Substitutions in a minibinder against ribosome hibernation promoting factor

The target is ribosome hibernation promoting factor from Pseudomonadota.

Target sequence: MQIPLQVTFRDIEHSDAVETRIREKAEKLQRYYDRIMGCRVVVEMPQRHKHQGKLHSVRIDLTVPGAELVANHTQHEDVYVAIRDAFDAMSRQLEDFARKQRGEVKTHTAPGGR

Starting binder sequence: SRERREIRELLRLARYLMEYLERTVREVDDRELRSDAEFLRNMMENLREFRPEISREEFIRTLRRFIRMLRELIREVEAAAQ

Structure prediction before any mutation:
């Protein structure tokens, strides 16, 4: 099943190649959780940096039943690296979410202790 | 049950809002708004497919959030149509 995906380019030129790479990364999120309702991705060049050149930022909003997960902005000169880093962060959040939903992080409470 | 009745009511409302949004967005010459409406339609289809796999309480919560998303986009489309 394909994840509904919306990609928005802000202050940078639209690229079919970038959008294709984002689609590939978004589909791999299903490895961590199988009930993804939709994925929104914003690719932008938020501000000029006098000393660092042009940096890309990627934001991911992932909607699942009961929650919305957000990967923070990731800045890099190479947009493909920014995409990879943002999706790696989302993958970790999604894996943590799935684990908590299963109750794997519950701890045993010892009698008499605080 | 009360939860089943609430689900039926929320699904009816979501369908009404989605259909209204789709009719209304066709009257606006704005590709981004049309793309947004298509995205919400696809999300609704996925939520329907997931229904047997999630609890009633979680489904209600998710439906209410989705209805808020529909209402927000409807407001944007109505503003653009004026």
């Amino acid at each position: 099943m394909q994840i509904p995906l919306q990609v928005t380019f802000r202050d940078i030129e639209h690229s079919d190649a970038v959008e294709t790479r984002i689609r590939e990364k978004a589909e791999k999120l299903q490895r961590y959780y199988d009930r993804i309702m939709g994925c929104r991705v914003v690719v932008e060049m938020p501000q000029r940096h006098k000393h660092q050149g042009k940096l890309h930022s990627v934001r991911i909003d992932l909607t699942v039943p009961g929650a919305e997960l957000v990967a923070n902005h990731t800045q890099h000169e190479d947009v493909y690296v920014a995409i990879r880093d943002a999706f790696d962060a989302m993958s970790r959040q999604l894996e943590d979410f799935a684990r908590k939903q299963r109750g794997e992080v519950k701890t045993h409470t010892a009698p008499g202790g605080r | 049950s009360r939860e089943r009745r609430e689900i039926r009511e929320l699904l009816r409302l979501a369908r009404y809002l989605m259909e209204y949004l789709e009719r209304t967005v066709r009257e606006v010459d704005d590709r981004e708004l049309r793309s947004d409406a298509e995205f919400l339609r696809n999300m609704m289809e996925n939520l329907r497919e997931f229904r047997p796999e999630i609890s009633r309480e979680e489904f209600i919560r998710t439906l209410r959030r989705f209805i808020r998303m529909l209402r927000e986009l409807i407001r944007e489309v109505e503003a653009a149509a004026q």

All structures and outcomes here are computed predictions, and no binding has been measured.

1. What do p.Ser35Thr and p.Glu49Gln, both in the binder's helix 2, do to the starting design? Result: The pair is predicted to be neutral, so the starting design remains the parent, the best so far on which each trial builds. Serine and threonine alike only graze target Gln6, while Gln49 loosens the contact with target Met1 at no evident cost.

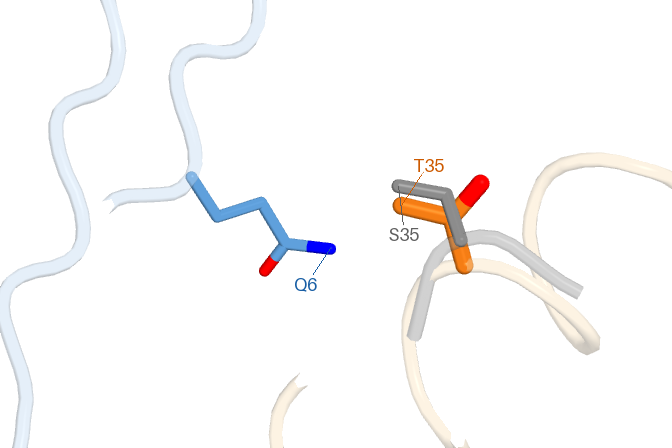
Binder p.Ser35Thr beside target Gln6, with the old side chain gray, the new one orange and the target blue, as in all close-ups. These views use one predicted model apiece and draw its polar contacts as dashes; a bond that most other predictions lack is treated as absent in the text.

2. How does the binder respond to p.Met43Glu in helix 2 and p.Arg65Glu in helix 3? Result: Predicted affinity decreases sharply. In the parent, Met43 lies against target Met37 and Thr63, and Arg65 against target Ala67. The variant cannot be placed reliably, though burying a charge beside the target's methionine is a plausible penalty.

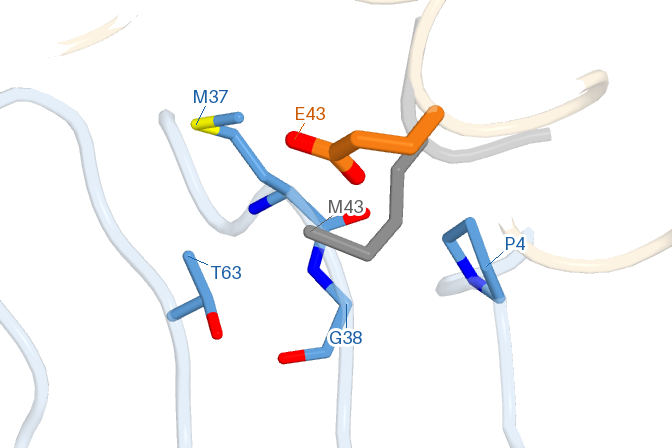
Binder p.Met43Glu overlaid on the parent's pose, with target Pro4, Met37, Gly38 and Thr63.

3. What follows from p.Phe39Thr in helix 2 together with p.Arg65Asp? Result: Computed binding goes down steeply, and no dependable arrangement emerges. The parent's Phe39 spans target Pro4, Leu5, Gln6, Gly38, Cys39 and Arg40. Threonine is probably too small to cover that surface, although the charge reversal at binder position 65 may contribute.

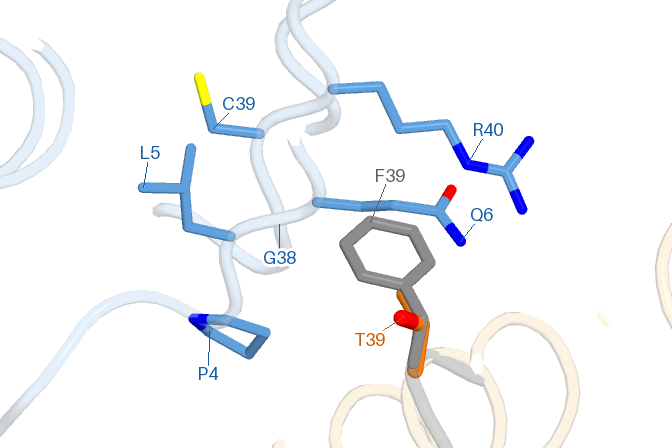
Binder p.Phe39Thr overlaid on the parent's pose, with target Pro4 to Gln6 and Gly38 to Arg40.

4. What is the effect of p.Ile54Tyr, in the loop after helix 2, and p.Glu58Met in helix 3? Result: The variant is predicted to bind more weakly. Tyr54 keeps target Pro65 and reaches Gln101, but Met58 only brushes these residues and lacks the glutamate's hydrogen bond to Gln101. Binder Phe50 also leaves target Ile36. The losses seem to outweigh the gain.

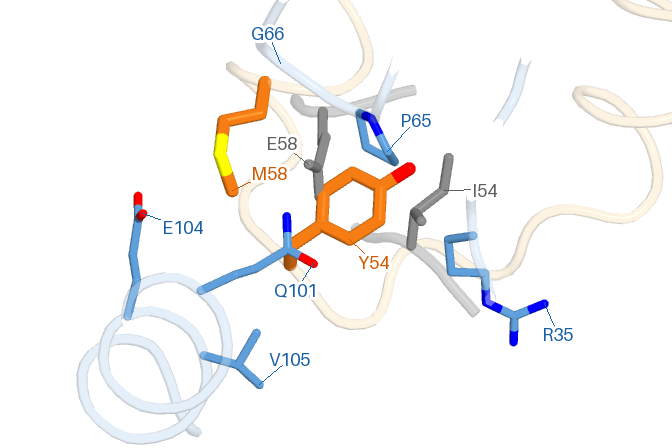
Binder p.Ile54Tyr and p.Glu58Met with target Pro65, Gly66 and Gln101.

5. How do p.Leu47Val and p.Phe50Tyr, both in helix 2, fare? Result: They are predicted to be strongly deleterious, leaving the binder's placement uncertain. The parent's Leu47 and Phe50 both touch target Met37, and the ring also meets target Arg35 and Ile36. A shorter side chain or an added hydroxyl could upset this fit.

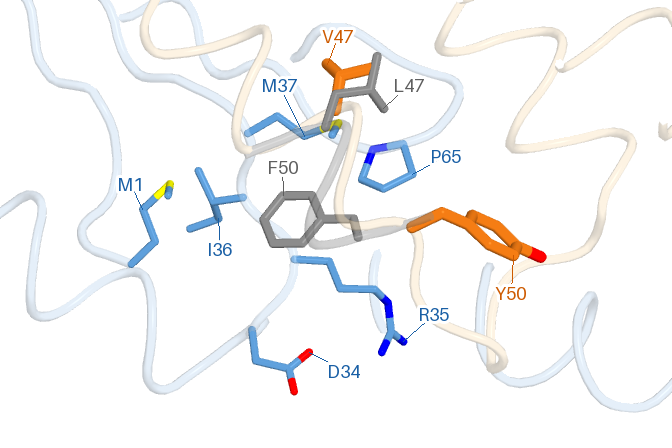
Binder p.Leu47Val and p.Phe50Tyr with target Arg35, Ile36 and Met37.

6. What happens with p.Asn42Arg and p.Leu47Met in helix 2? Result: Predicted affinity decreases. Arg42 still touches target Pro4 but approaches target Arg23, which may repel it. Met47 retains target Met37, yet binder Met43, Phe50 and Thr62 lose their respective contacts with target Met37, Ile36 and Pro65.

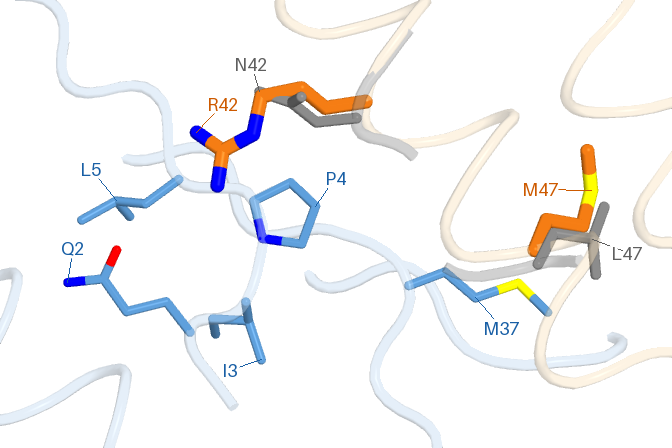
Binder p.Asn42Arg and p.Leu47Met with target Pro4 and Met37.

7. What comes of p.Glu58Asp and p.Arg61Thr in helix 3? Result: Computed binding goes up, and this variant becomes the parent. Asp58 trades target Pro65 and the Gln101 hydrogen bond for contact with Gly66. Thr61 joins it there, whereas the arginine had no steady partner. Shorter side chains may let the helix settle against this target loop. Elsewhere, binder Met69 gains target Arg40, while binder Phe50 and Thr62 release target Ile36 and Met37, respectively.

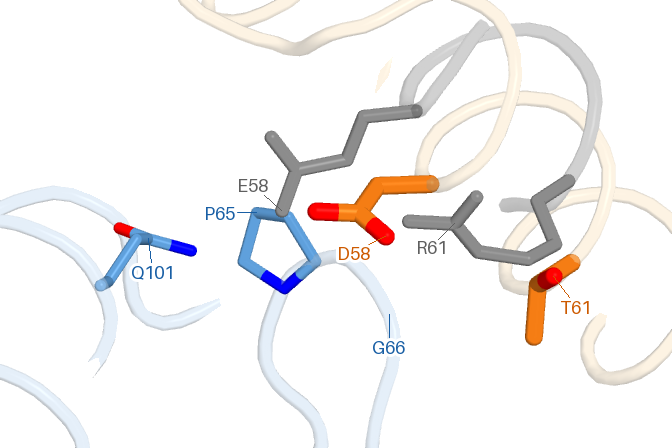
Binder p.Glu58Asp and p.Arg61Thr with target Pro65, Gly66 and Gln101.

8. How does this parent respond to p.Met43Leu and, in helix 3, p.Thr62Tyr? Result: The variant is predicted to bind far more weakly, with no trustworthy placement. The parent's Met43 contacts target Met37, Gly38 and Thr63, and its Thr62 hydrogen-bonds to the backbone of target Gly66. Tyrosine may be too bulky for that close approach, but neither substitution is isolated.

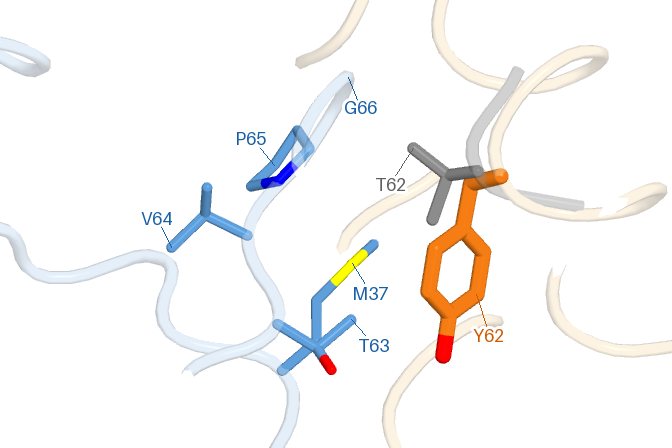
Binder p.Thr62Tyr with target Met37 and Thr63 to Gly66.

9. What if p.Met43Leu is paired with p.Glu49Ile? Result: Computed binding goes down. Leu43 holds target Met37 and Thr63 but loses Gly38, and Ile49 rests on target Met1. Binder Glu53 stops packing against target Arg35, and binder Arg65 swaps its salt bridge with target Glu68 for a hydrogen bond to the Gly66 backbone. The milder decline suggests that Tyr62 did much of the harm in trial 8.

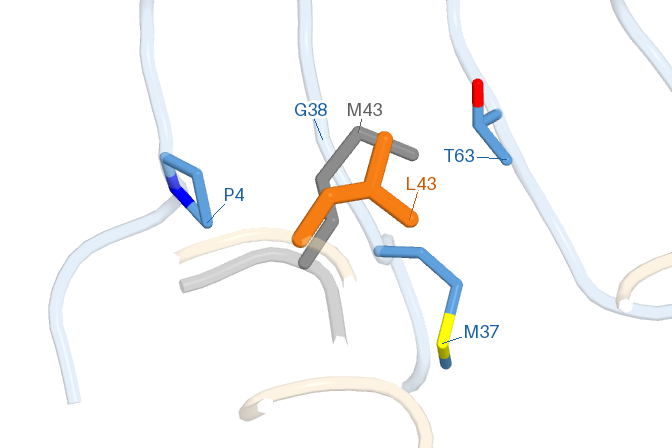
Binder p.Met43Leu with target Met37, Gly38 and Thr63.

10. What do p.Asp36Thr in helix 2 and p.Glu53Arg in the loop do? Result: Predicted affinity increases, and both are carried forward. Thr36 preserves the hydrogen bond to target Gln6 and adds packing against it. Arg53 replaces a salt bridge to target Arg35 with one to Asp34, and forms a backbone hydrogen bond with Arg35. These gains apparently outweigh having two positive charges close together.

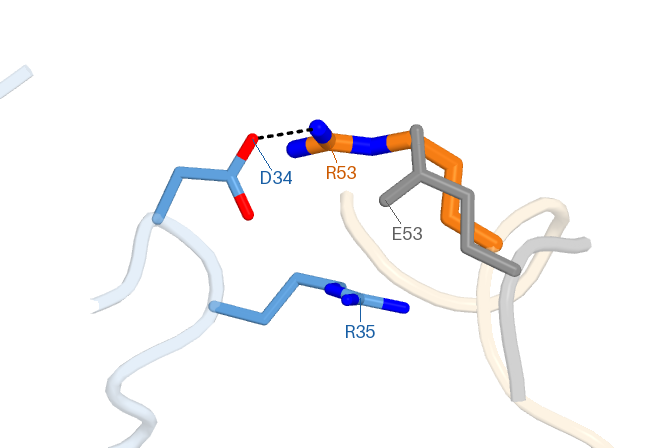
Binder p.Glu53Arg with target Asp34 and Arg35.

11. How do p.Ser35Ala and p.Phe39Glu fare? Result: The combination is predicted to be highly deleterious. Ala35 gives up only a glancing contact with target Gln6. Glu39 keeps target Pro4 and Leu5 and hydrogen-bonds to the latter's backbone, but abandons the rest of the ring's footprint, probably the larger cost. Binder Asn46 also loses target Pro4 and its hydrogen bond to the Ile36 backbone.

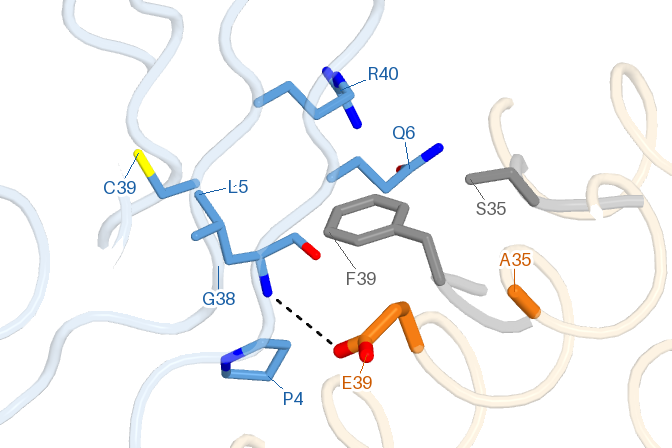
Binder p.Ser35Ala and p.Phe39Glu with target Pro4 to Gln6 and Gly38 to Arg40.

12. What is the effect of p.Leu47His with p.Arg53Met? Result: This variant is predicted to bind more weakly. Met53 still lies against target Arg35 but loses the backbone hydrogen bond and the salt bridge to target Asp34, suggesting that those links matter. His47 stays on target Met37, though its polar ring may suit that greasy partner less well.

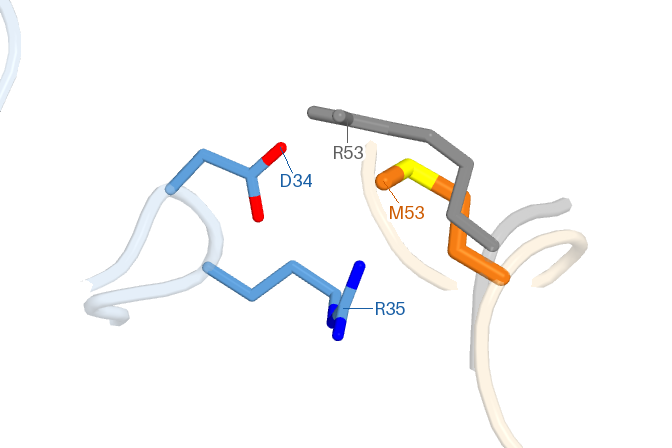
Binder p.Arg53Met with target Asp34 and Arg35.

13. What happens when p.Phe39Glu accompanies p.Phe50Trp? Result: Predicted affinity decreases greatly, and the complex is too uncertain to read contacts from. As in trials 3 and 11, the binder lacks its broadly packed Phe39. That alone might explain the fall, so it is unclear whether tryptophan fits against target Met1, Arg35 and Met37.

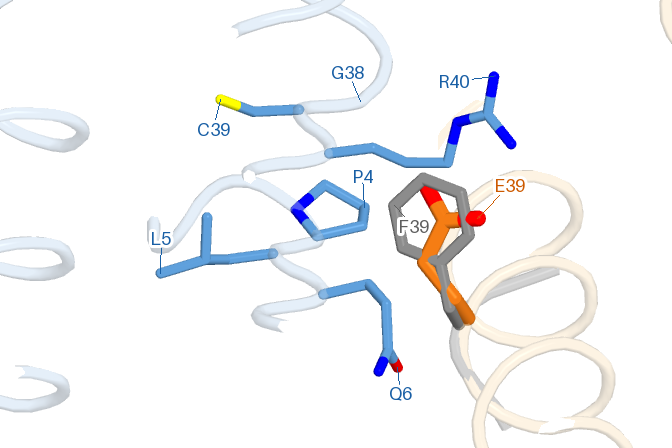
Binder p.Phe39Glu with target Pro4 to Gln6 and Gly38 to Arg40.

14. What follows from p.Asn42Phe and p.Ile54Leu? Result: Computed binding goes down. Phe42 merely retains target Pro4, while Leu54 keeps target Pro65 but leaves Met37. Binder Leu47 also loses target Met37, and binder Asn46 loses target Pro4 and the Ile36 backbone. New contacts, including a hydrogen bond from binder Ser35 to target Gln6, seem not to compensate.

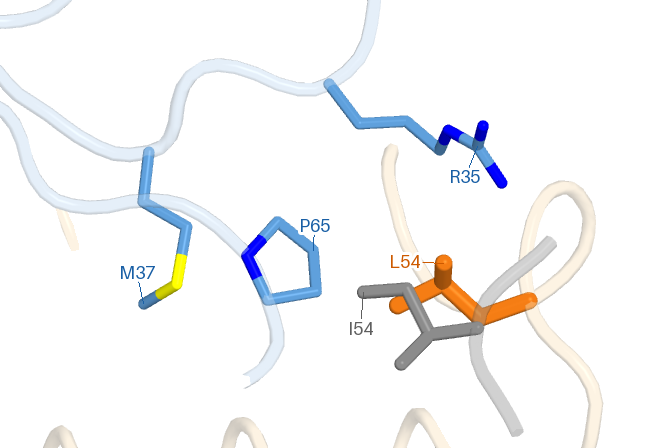
Binder p.Ile54Leu with target Arg35, Met37 and Pro65.

15. How does the binder respond to p.Glu49Asp and p.Thr62Val? Result: It is predicted to bind much more weakly. Asp49 no longer reaches target Met1. Val62 touches target Pro65 but has no hydroxyl to bond with the Gly66 backbone. Because valine resembles threonine in shape, and loosening the Met1 contact was tolerated in trial 1, the missing hydrogen bond is the likelier cause.

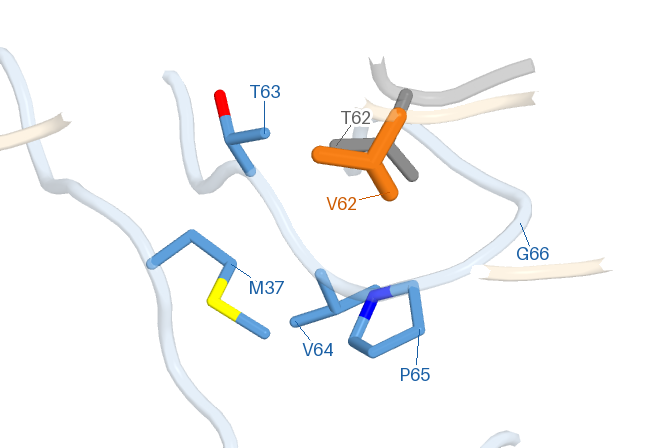
Binder p.Thr62Val with target Met37, Pro65 and Gly66.

16. What comes of p.Leu47Met with p.Arg65Ile? Result: The pair is predicted to be beneficial and passes into the parent. Met47 sits on target Met37 as leucine did. Ile65 gives up the salt bridge to target Glu68 but nestles against both Ala67 and Glu68. Compact nonpolar packing may suit this strand, although the credit cannot be divided between the substitutions.

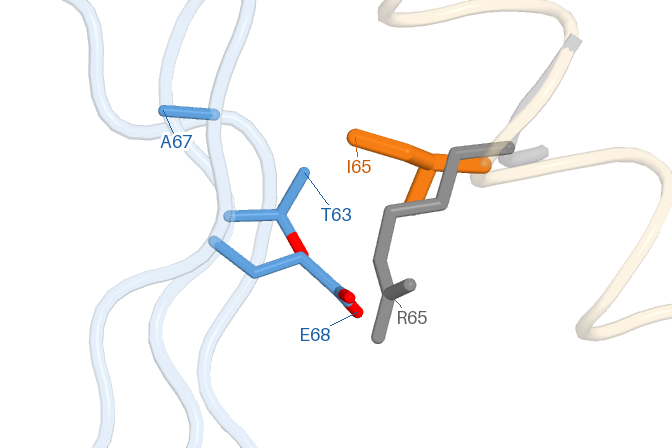
Binder p.Arg65Ile with target Thr63, Ala67 and Glu68.

17. What do p.Phe50Leu and, in helix 3, p.Glu57Asp do? Result: Predicted affinity is essentially unchanged, and the parent is kept. Leu50 meets target Met1, Arg35 and Met37 just as phenylalanine does, suggesting that the ring is dispensable. Neither Glu57 nor Asp57 steadily touches the target, and binder Thr62 regains target Met37.

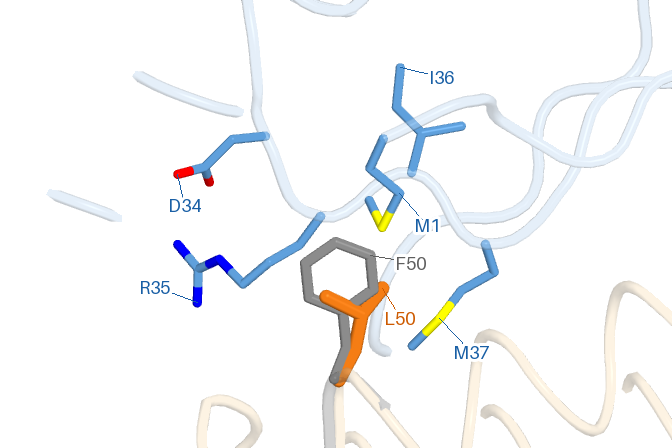
Binder p.Phe50Leu with target Met1, Arg35 and Met37.

The best design comes from trial 16 and is predicted to bind far more tightly than the start, with a confidently modelled interface. It carries p.Asp36Thr, p.Leu47Met, p.Glu53Arg, p.Glu58Asp, p.Arg61Thr and p.Arg65Ile.

Final binder sequence: SRERREIRELLRLARYLMEYLERTVREVDDRELRSTAEFLRNMMENMREFRPRISREDFITTLRIFIRMLRELIREVEAAAQ

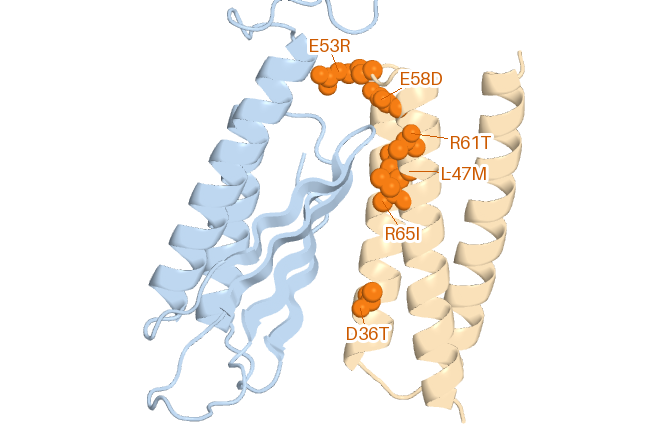
The final complex, with the target pale blue, the binder pale orange and side chains that differ from the start as orange spheres.

For this target, the predictions favor a nonpolar core on the binder: Phe39 across the target's Leu5 and Gly38 strands, with Met43, Met47, Ile54 and either phenylalanine or leucine at position 50 around target Met37. Polar anchors surround it, from binder Thr36 to target Gln6, Asn46 to the target's Ile36 and Met37 backbone, Arg53 to target Asp34, and Thr62 to the target's Gly66 backbone. Along helix 3, they favor short side chains at 58 and 61 and isoleucine at 65, with binder Arg68 forming a salt bridge to target Glu68.

Since substitutions come in pairs, each preference is an inference. The predictions argue against acidic residues at binder positions 39 and 43, shrinking Phe39, replacing Thr62 with a bulky or nonpolar residue, and large side chains at position 42.